The target was a LytTr DNA-binding domain-containing protein from Arcicella.

Target sequence: MNSSTFPVVFVKNNQLLLYKEKLKISISEIILLEAHKNYTCLYICNGKRLVVPKTLKLFEDLLINHKFYRIHRTFLINYAHLKNYNADLGEVYLTQNIKAVASRRRKLDFEVQINYLS

Starting nanobody, numbered sequentially along its chain: QVQLQESGGGLVQAGGSLRLSCAASEHIDDSDDIGWFRQAPGKEREFVAAIYWLAGFTYYADSVKGRFTISRDNAKRTQYLQMSSLKPEDTAVYYCAAAGGYQLLDRESDVDYWGQGTQVTVSS

A model of the two together, with the target as the first chain:
């Protein structure tokens, strides 16, 4: 509840802004967001993994117009980093050899969203 | 430039306790995350513990979970690693490590600043 000790997270000019805008991340540099019990981990093109004590839902809402897709309870992926998709296994392959798995519930919605033709 | 200085290392018998301290220069932001790594002779440096101050949690390597506690004294801008139930396998040079805030700090490649290291020797 106490957001006064953690900066508001928001999107401006295709950048994700954290901590009094001291940390600015181009949305195009975000490969994947992964939910953990107490935080969301952002995988960045420079190999860094950022820890933000906010829910994955918050990021899903913030990035709704930026072609990020919630493929699993724990995974929100950036379509711009999608390299390959194995529809039989629900496996998503992203840049930097990052792999994520779509849940059965979310697999079909994802395929519709990206216009996948098997 | 951030400078980190460890203290509190030494020789201790197995089963004993030791507290390491890491003092940071005034150039470290309150949001910076502090961690500890260690390196035993002939081995790669490995993650031990980190405190993610603004995110509000701590994280430990499995090998030390339940025995080590990382904490921070806001007034002194000092981080502590309380080590209990020490084993000979804990013998290593312990390094204080820091990274900019919000960064996961559980790999050497995550670290922006290293301390000089302090020797911990646990005799059997």
């Amino acid at each position: 509840m106490n957001s006064s000790t953690f900066p508001v997270v928001f999107v401006k000019n295709n950048q994700l802004l954290l901590y009094k805008e001291k940390l600015k991340i181009s949305i195009s540099e975000i490969i994947l967001l992964e939910a953990h019990k107490n935080y969301t981990c952002l995988y960045i093109c420079n190999g860094k993994r950022l820890v933000v004590p906010k829910t994955l839902k918050l990021f899903e809402d913030l990035l709704i117009n930026h072609k990020f897709y919630r493929i699993h309870r724990t995974f929100l992926i950036n379509y711009a980093h999608l390299k390959n998709y194995n529809a039989d296994l629900g496996e998503v392959y992203l840049t930097q050899n990052i792999k994520a798995v779509a849940s059965r519930r979310r697999k079909l919605d994802f395929e519709v969203q990206i216009n996948y033709l098997s | 430039q951030v400078q980190l200085q460890e203290s509190g290392g030494g020789l201790v018998q197995a089963g004993g306790s030791l507290r390491l301290s890491c003092a940071a220069s005034e150039h470290i932001d309150d949001s910076d995350d502090i961690g500890w790594f260690r390196q035993a002779p002939g081995k790669e440096r490995e993650f031990v513990a980190a405190i993610y101050w603004l995110a509000g949690f701590t994280y430990y390597a499995d090998s030390v979970k339940g025995r080590f506690t990382i904490s921070r004294d806001n007034a002194k801008r000092t981080q502590y690693l309380q080590m209990s139930s020490l084993k000979p396998e804990d013998t290593a040079v312990y390094y204080c490590a820091a990274a900019g805030g919000y960064q996961l700090l559980d790999r050497e490649s995550d670290v922006d600043y290293w301390g000089q290291g302090t020797q911990v020797t646990v005799s059997s």

All structures and binding effects described here were predicted by computation, and none was measured in an experiment.

Round 1 changed the binder's CDR3: tyrosine 102 to arginine, arginine 107 to tyrosine and aspartate 112 to glutamate. Tyr102 had rested on target Tyr19 and shared a backbone hydrogen bond with target Val51, Arg107 had lain against target Arg49, and Asp112 had formed a salt bridge with target Lys48. The variant ranked lower than the starting design, which remained the parent. It could not be placed reliably on the target, so contacts offered no explanation.

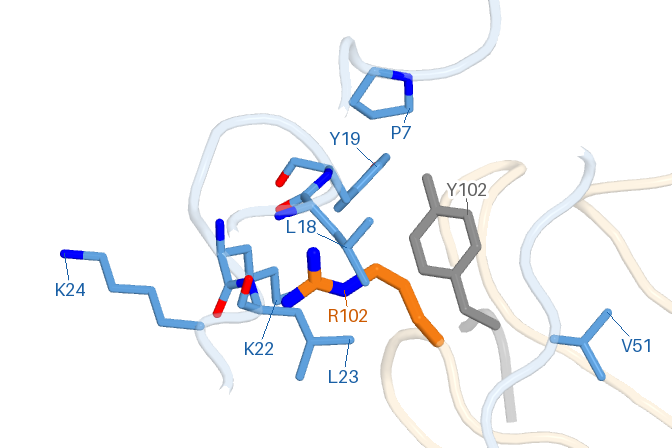
Tyrosine 102 to arginine, overlaid on the parent's pose near target Tyr19, Leu23 and Val51, with the old side chain gray, the new one orange and target residues blue. Only one of the repeated predictions is pictured each time, with dashes for its possible hydrogen bonds; the text follows the consensus of the predictions, so the two can differ.

Round 2 changed tyrosine 52 to leucine and leucine 54 to glycine in CDR2, and serine 109 to arginine in CDR3. Leu54 had grazed target Phe6 and Tyr19, while the others had no lasting contact. The set was predicted to strengthen binding greatly and became the parent. Leu52 now met target Tyr19, binder Phe57 gained target Phe6 and Pro53, and binder Tyr59 gained target Tyr39. Gly54 and Arg109 made no regular contact. Smaller side chains may have let CDR2 settle closer, although no substitution was tested alone.

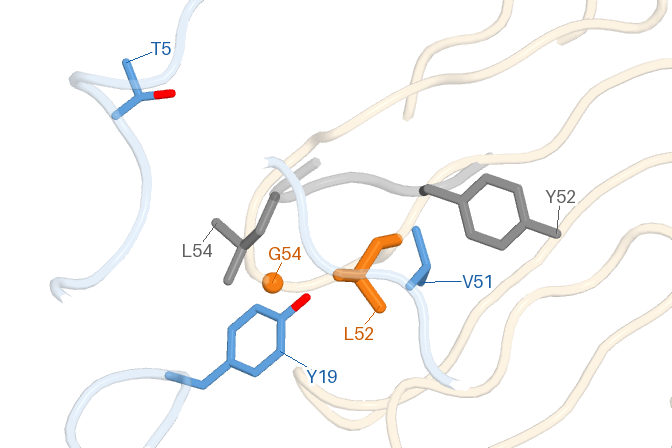
Tyrosine 52 to leucine and leucine 54 to glycine, with target Thr5, Tyr19 and Val51.

Round 3 combined leucine 52 to arginine, tyrosine 59 to histidine and tyrosine 102 to valine. Leu52 had touched target Tyr19, Tyr59 target Tyr39, and Tyr102 target Tyr19 and Leu23. The variant scored far below the parent. No dependable binding arrangement emerged, perhaps because several contacts with aromatic and nonpolar target residues were disturbed at once.

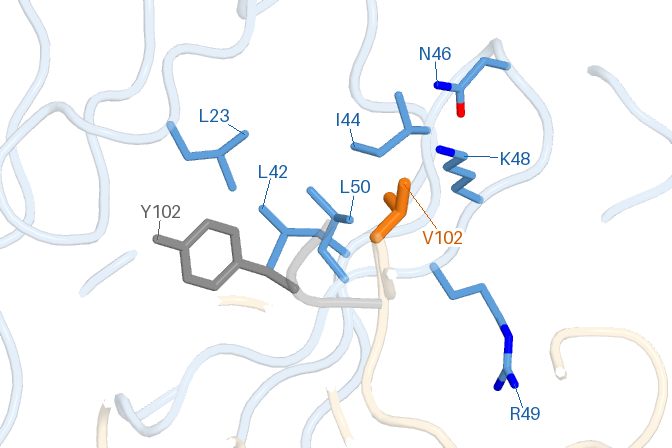
Tyrosine 102 to valine, overlaid on the parent's pose near target Leu23, Lys48 and Leu50.

Round 4 paired alanine 55 to proline with tyrosine 102 to threonine. Ala55, in CDR2, had leaned on target Phe6, and Tyr102 on target Tyr19 and Leu23. The pair was predicted to be severely damaging. The complex was too uncertain to interpret, though proline could have constrained the loop and threonine offered far less surface than a ring.

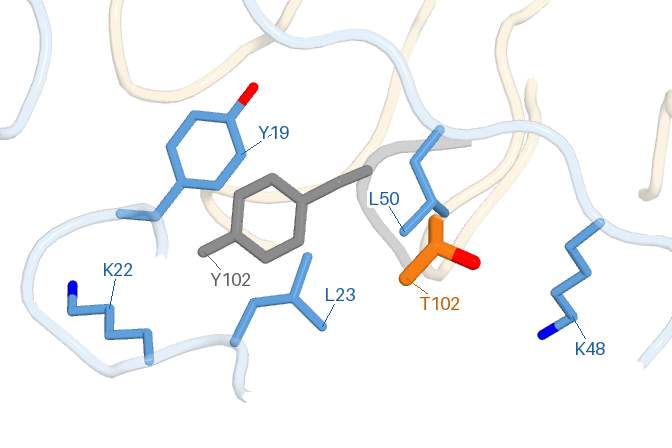
Tyrosine 102 to threonine, overlaid on the parent's pose near target Tyr19, Lys22 and Leu23.

Round 5 made one substitution, phenylalanine 57 to histidine. This CDR2 ring had contacted target Phe6, Asn38, Tyr39, Val51 and Pro53. The change was predicted to weaken binding. His57 kept only target Tyr39, and binder Ala55 lost target Phe6. In this setting, the smaller, more polar ring seemed less able to cover the largely nonpolar patch.

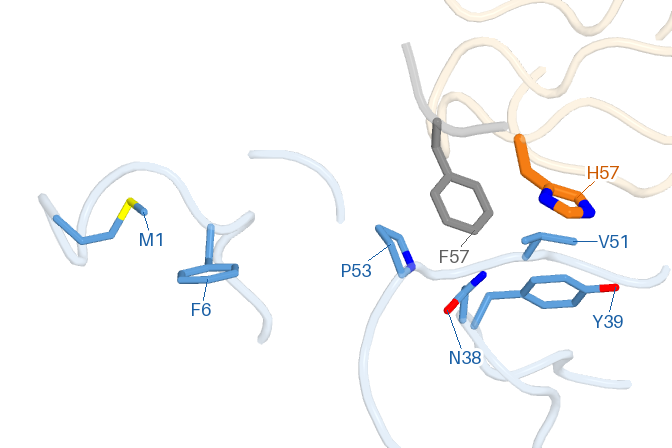
Phenylalanine 57 to histidine, with target Phe6, Asn38, Tyr39, Val51 and Pro53.

Round 6 changed leucine 52 to tyrosine, leucine 104 to isoleucine and glutamate 108 to proline. Leu52 had touched target Tyr19. In CDR3, Leu104 had nestled against target Tyr39, Cys41, Arg49 and Val51, with a backbone hydrogen bond to Arg49, while Glu108 had no regular partner. The variant ranked far lower. Its placement was unresolved, and possible causes included restored bulk at 52, branching beside the bonded backbone at 104 and a stiffer loop.

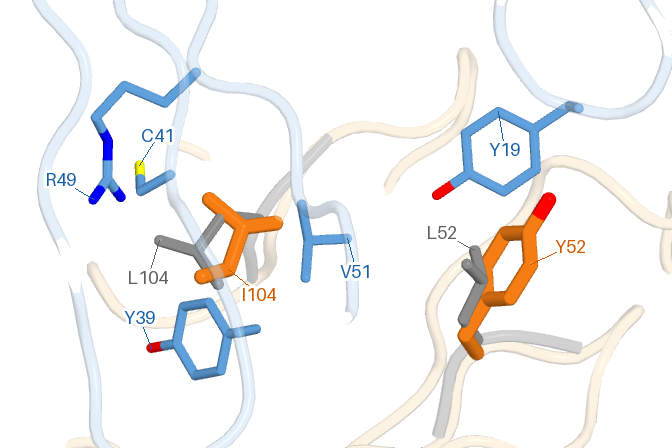
Leucine 104 to isoleucine and leucine 52 to tyrosine, with target Tyr19, Tyr39, Cys41, Arg49 and Val51.

Round 7 changed phenylalanine 57 to tryptophan, leucine 104 to aspartate and arginine 107 to tyrosine. Phe57 and Leu104 had both contacted target Tyr39 and Val51, and Arg107 had lain against target Arg49. The result was expected to be a much weaker binder. It gave no trustworthy complex. A charge in the mostly nonpolar site of Leu104 was a plausible cost, but could not be separated from the other substitutions.

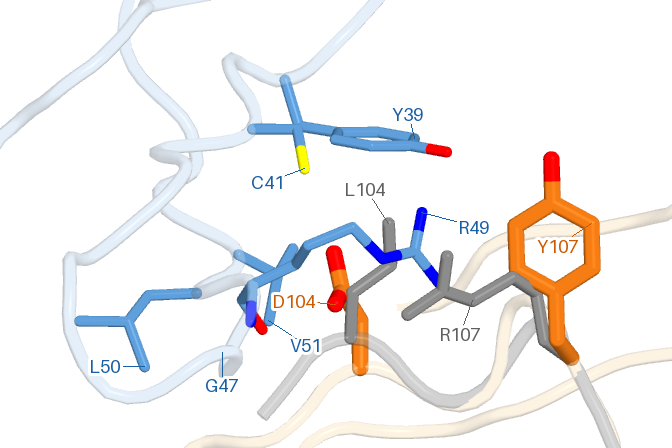
Leucine 104 to aspartate and arginine 107 to tyrosine, overlaid on the parent's pose near target Tyr39, Cys41, Arg49 and Val51.

Round 8 paired leucine 52 to tyrosine with alanine 55 to valine, replacing residues that had touched target Tyr19 and Phe6, respectively. The variant scored far below the parent. Its contacts could not be established. Both returns to Tyr52 had now accompanied large losses, which suggested crowding there without proving it.

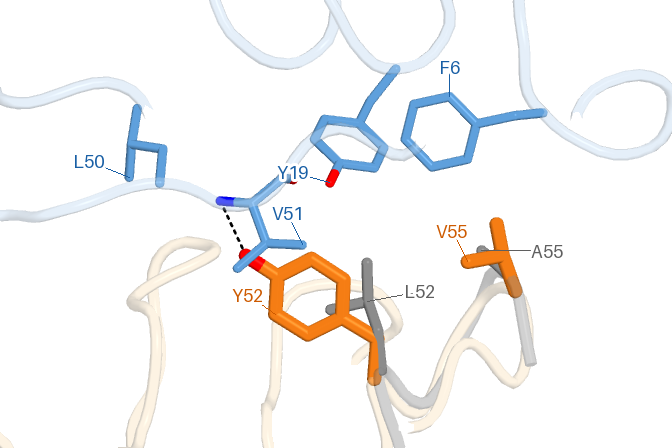
Leucine 52 to tyrosine and alanine 55 to valine, with target Phe6, Tyr19, Leu50 and Val51.

Round 9 paired aspartate 32 to tyrosine with alanine 55 to glutamate. Asp32, in CDR1, had no lasting target contact, and Ala55 had touched target Phe6. The variant ranked higher and became the parent. Glu55 reached target Phe6, Pro7 and Tyr19, whereas Tyr32 found no regular partner. The longer side chain at 55 may have added useful packing, though an indirect effect of Tyr32 remained possible.

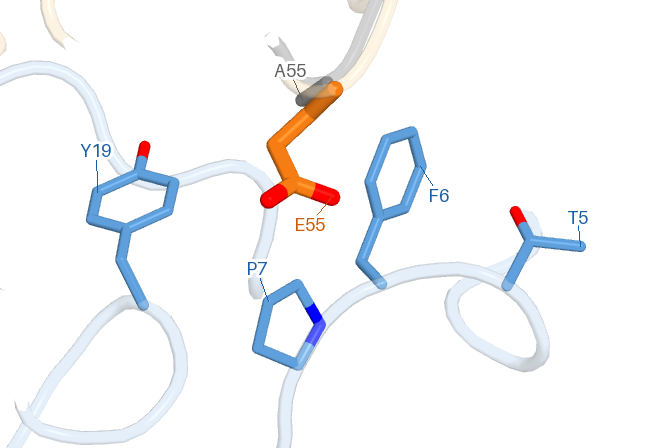
Alanine 55 to glutamate, with target Thr5, Phe6, Pro7 and Tyr19.

Round 10 applied phenylalanine 57 to histidine to the new parent, where Phe57 still contacted target Phe6, Asn38, Tyr39, Val51 and Pro53. The substitution was predicted to weaken binding greatly. His57 held no persistent contact, and binder Glu55 lost target Tyr19. Phenylalanine apparently helped seat the surrounding loop in a way that histidine, introduced alone, did not.

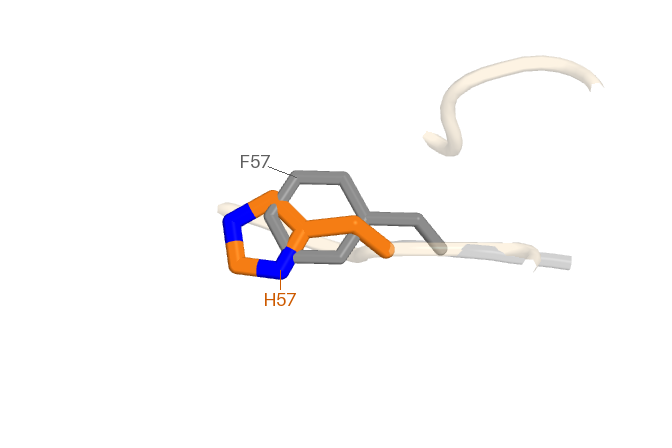
Phenylalanine 57 to histidine, with the parent overlaid on the variant's pose and no target residue near enough to draw.

Round 11 changed tyrosine 59 to isoleucine and tyrosine 102 to tryptophan. Tyr59 had met target Tyr39, and Tyr102 target Tyr19 and Leu23. The variant ranked far lower. Ile59 kept its partner, and Trp102 kept target Leu23 and the backbone bond to Val51 but lost Tyr19. Binder Leu52 also lost target Tyr19, binder Glu55 lost target Phe6, and framework Lys65 no longer lay near target Lys37. The larger ring may have shifted the binder, although Ile59 could have contributed.

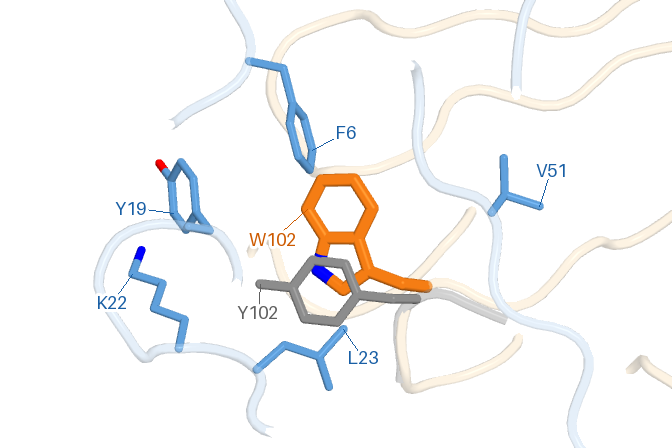
Tyrosine 102 to tryptophan, with target Phe6, Tyr19, Lys22, Leu23 and Val51.

Round 12 combined leucine 52 to isoleucine, phenylalanine 57 to methionine and tyrosine 102 to asparagine. Leu52 and Tyr102 had shared target Tyr19, while Phe57 had covered the patch around target Tyr39 and Pro53. The set was predicted to be highly damaging. No reliable structure of the complex was obtained, so the loss of two aromatic rings was only a suspected cause.

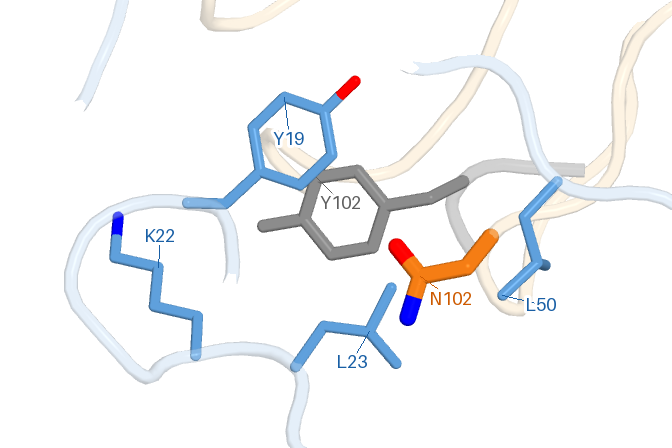
Tyrosine 102 to asparagine, overlaid on the parent's pose near target Tyr19, Lys22 and Leu23.

Round 13 changed glycine 101 to lysine, aspartate 106 to serine and arginine 107 to lysine, all in CDR3. Gly101 had brushed target Leu50, Asp106 had formed a salt bridge with target Arg49, and Arg107 had rested on that same arginine. The variant scored far below the parent. Its position on the target was uncertain, but removing an acid and adding a positive charge probably suited this basic surface poorly.

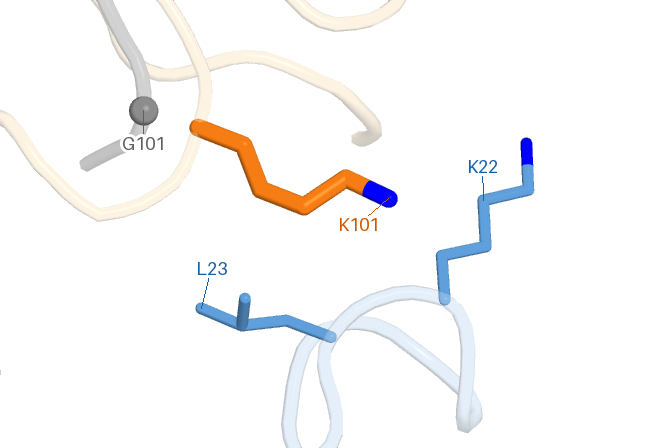
Glycine 101 to lysine, with target Lys22 and Leu23.

Round 14 tested tyrosine 102 to leucine alone, replacing the ring that had touched target Tyr19 and Leu23. The variant was expected to be a weaker binder. Leu102 kept the backbone bond to target Val51 and contacted target Phe6, Leu18 and Leu23. Binder Asp30 traded its salt bridge with target Lys22 for packing and a hydrogen bond with Tyr19, binder Leu52 moved from target Tyr19 to Phe6, and binder Tyr59 lost target Tyr39. Nonpolar character alone seemed insufficient to preserve the parent's arrangement.

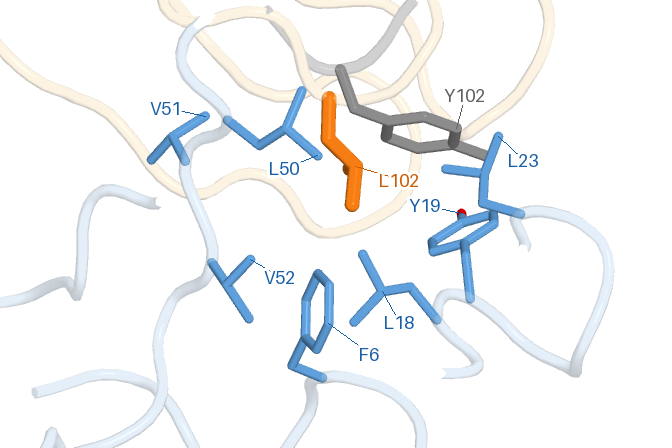
Tyrosine 102 to leucine, with target Phe6, Leu18, Tyr19, Leu23 and Val51.

Round 15 tested aspartate 33 to threonine alone, at a CDR1 position that had only grazed target Val51. The substitution was predicted to be advantageous and was carried forward. Thr33 made the same marginal contact, and binder Glu55 lost target Phe6, so the contacts did not explain the gain. Removing a charge beside a nonpolar residue may have helped.

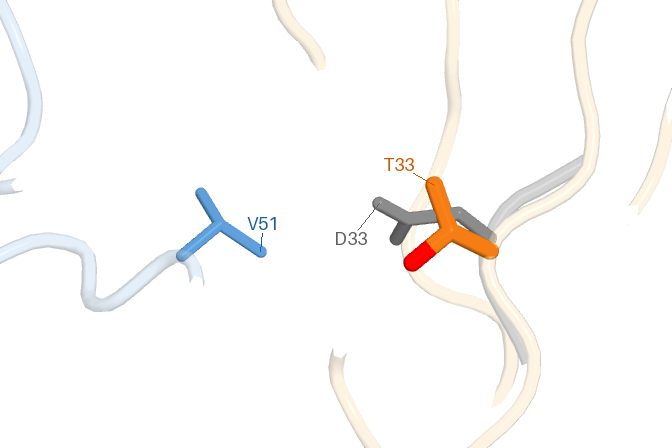
Aspartate 33 to threonine, with target Val51.

Round 16 combined phenylalanine 57 to histidine, tyrosine 102 to phenylalanine and arginine 109 to glutamate. Phe57 had contacted target Asn38, Tyr39, Val51 and Pro53, Tyr102 had touched target Tyr19 and Leu23, and Arg109 had no regular partner. The set was predicted to be tolerated, ranking about level with the parent, which was retained. His57 hydrogen-bonded to the backbone and side chain of target Asn38 and still touched Pro53. Phe102 kept the tyrosine's contacts and added target Lys22, binder Leu52 gained target Val51 and Pro53, and Glu109 remained unengaged. These new contacts may have offset the cost of histidine seen earlier, but no single substitution could be credited.

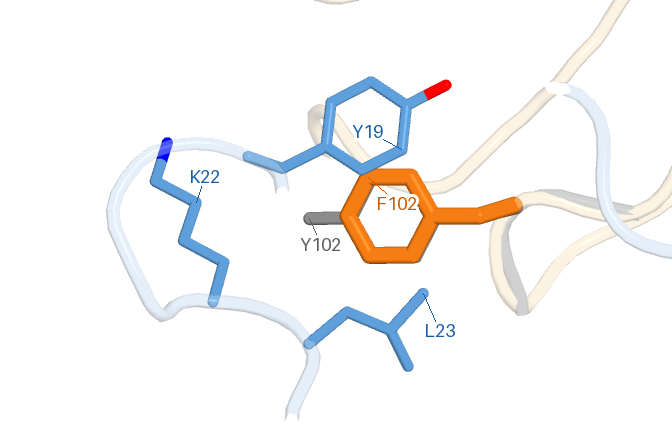
Tyrosine 102 to phenylalanine, with target Tyr19, Lys22 and Leu23.

The best design came from round 15. It had a confidently modelled interface and was expected to be a much stronger binder than the starting nanobody. It carried aspartate 32 to tyrosine, aspartate 33 to threonine, tyrosine 52 to leucine, leucine 54 to glycine, alanine 55 to glutamate and serine 109 to arginine.

Final sequence: QVQLQESGGGLVQAGGSLRLSCAASEHIDDSYTIGWFRQAPGKEREFVAAILWGEGFTYYADSVKGRFTISRDNAKRTQYLQMSSLKPEDTAVYYCAAAGGYQLLDRERDVDYWGQGTQVTVSS

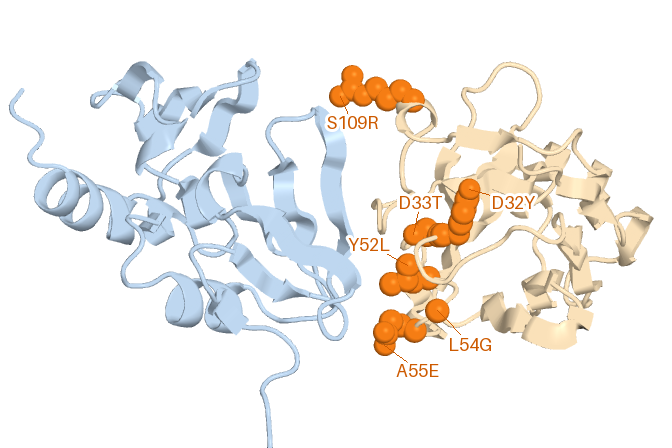
The whole final complex, with the target pale blue, the binder pale orange and side chains that differ from the start as orange spheres.

The predictions favored a binder whose CDR3 paired with a target strand, through backbone hydrogen bonds from binder positions 102 and 104 to target Val51 and Arg49. Position 102 appeared to suit a tyrosine-sized aromatic ring against target Tyr19 and Leu23. Phenylalanine was tolerated in combination, whereas leucine alone and every other replacement in combination ranked lower. Leucine remained the preferred residue at 104, against target Tyr39, Cys41 and Val51, although its alternatives were never isolated.

In CDR2, the predictions favored Phe57 on the patch formed by target Asn38, Tyr39, Val51 and Pro53, with Tyr59 also against target Tyr39. Histidine at 57 kept pace only alongside other substitutions, when it hydrogen-bonded to target Asn38. Leu52 and Glu55 on target Tyr19, with a small Gly54 between them, were favored as parts of combined changes. Around this core, acidic binder residues met basic target residues: Asp106 and Asp110 with Arg49, Asp30 with Lys22, and framework Asp62 with Lys37. Beside target Val51, neutral threonine was preferred to aspartate at binder position 33.

The clearest predicted liabilities were histidine alone at 57 and leucine in place of the ring at 102. Combined substitutions also argued, less directly, against a bulky residue at 52, a charge at 104 and a more positive CDR3 facing the target's lysines and arginine.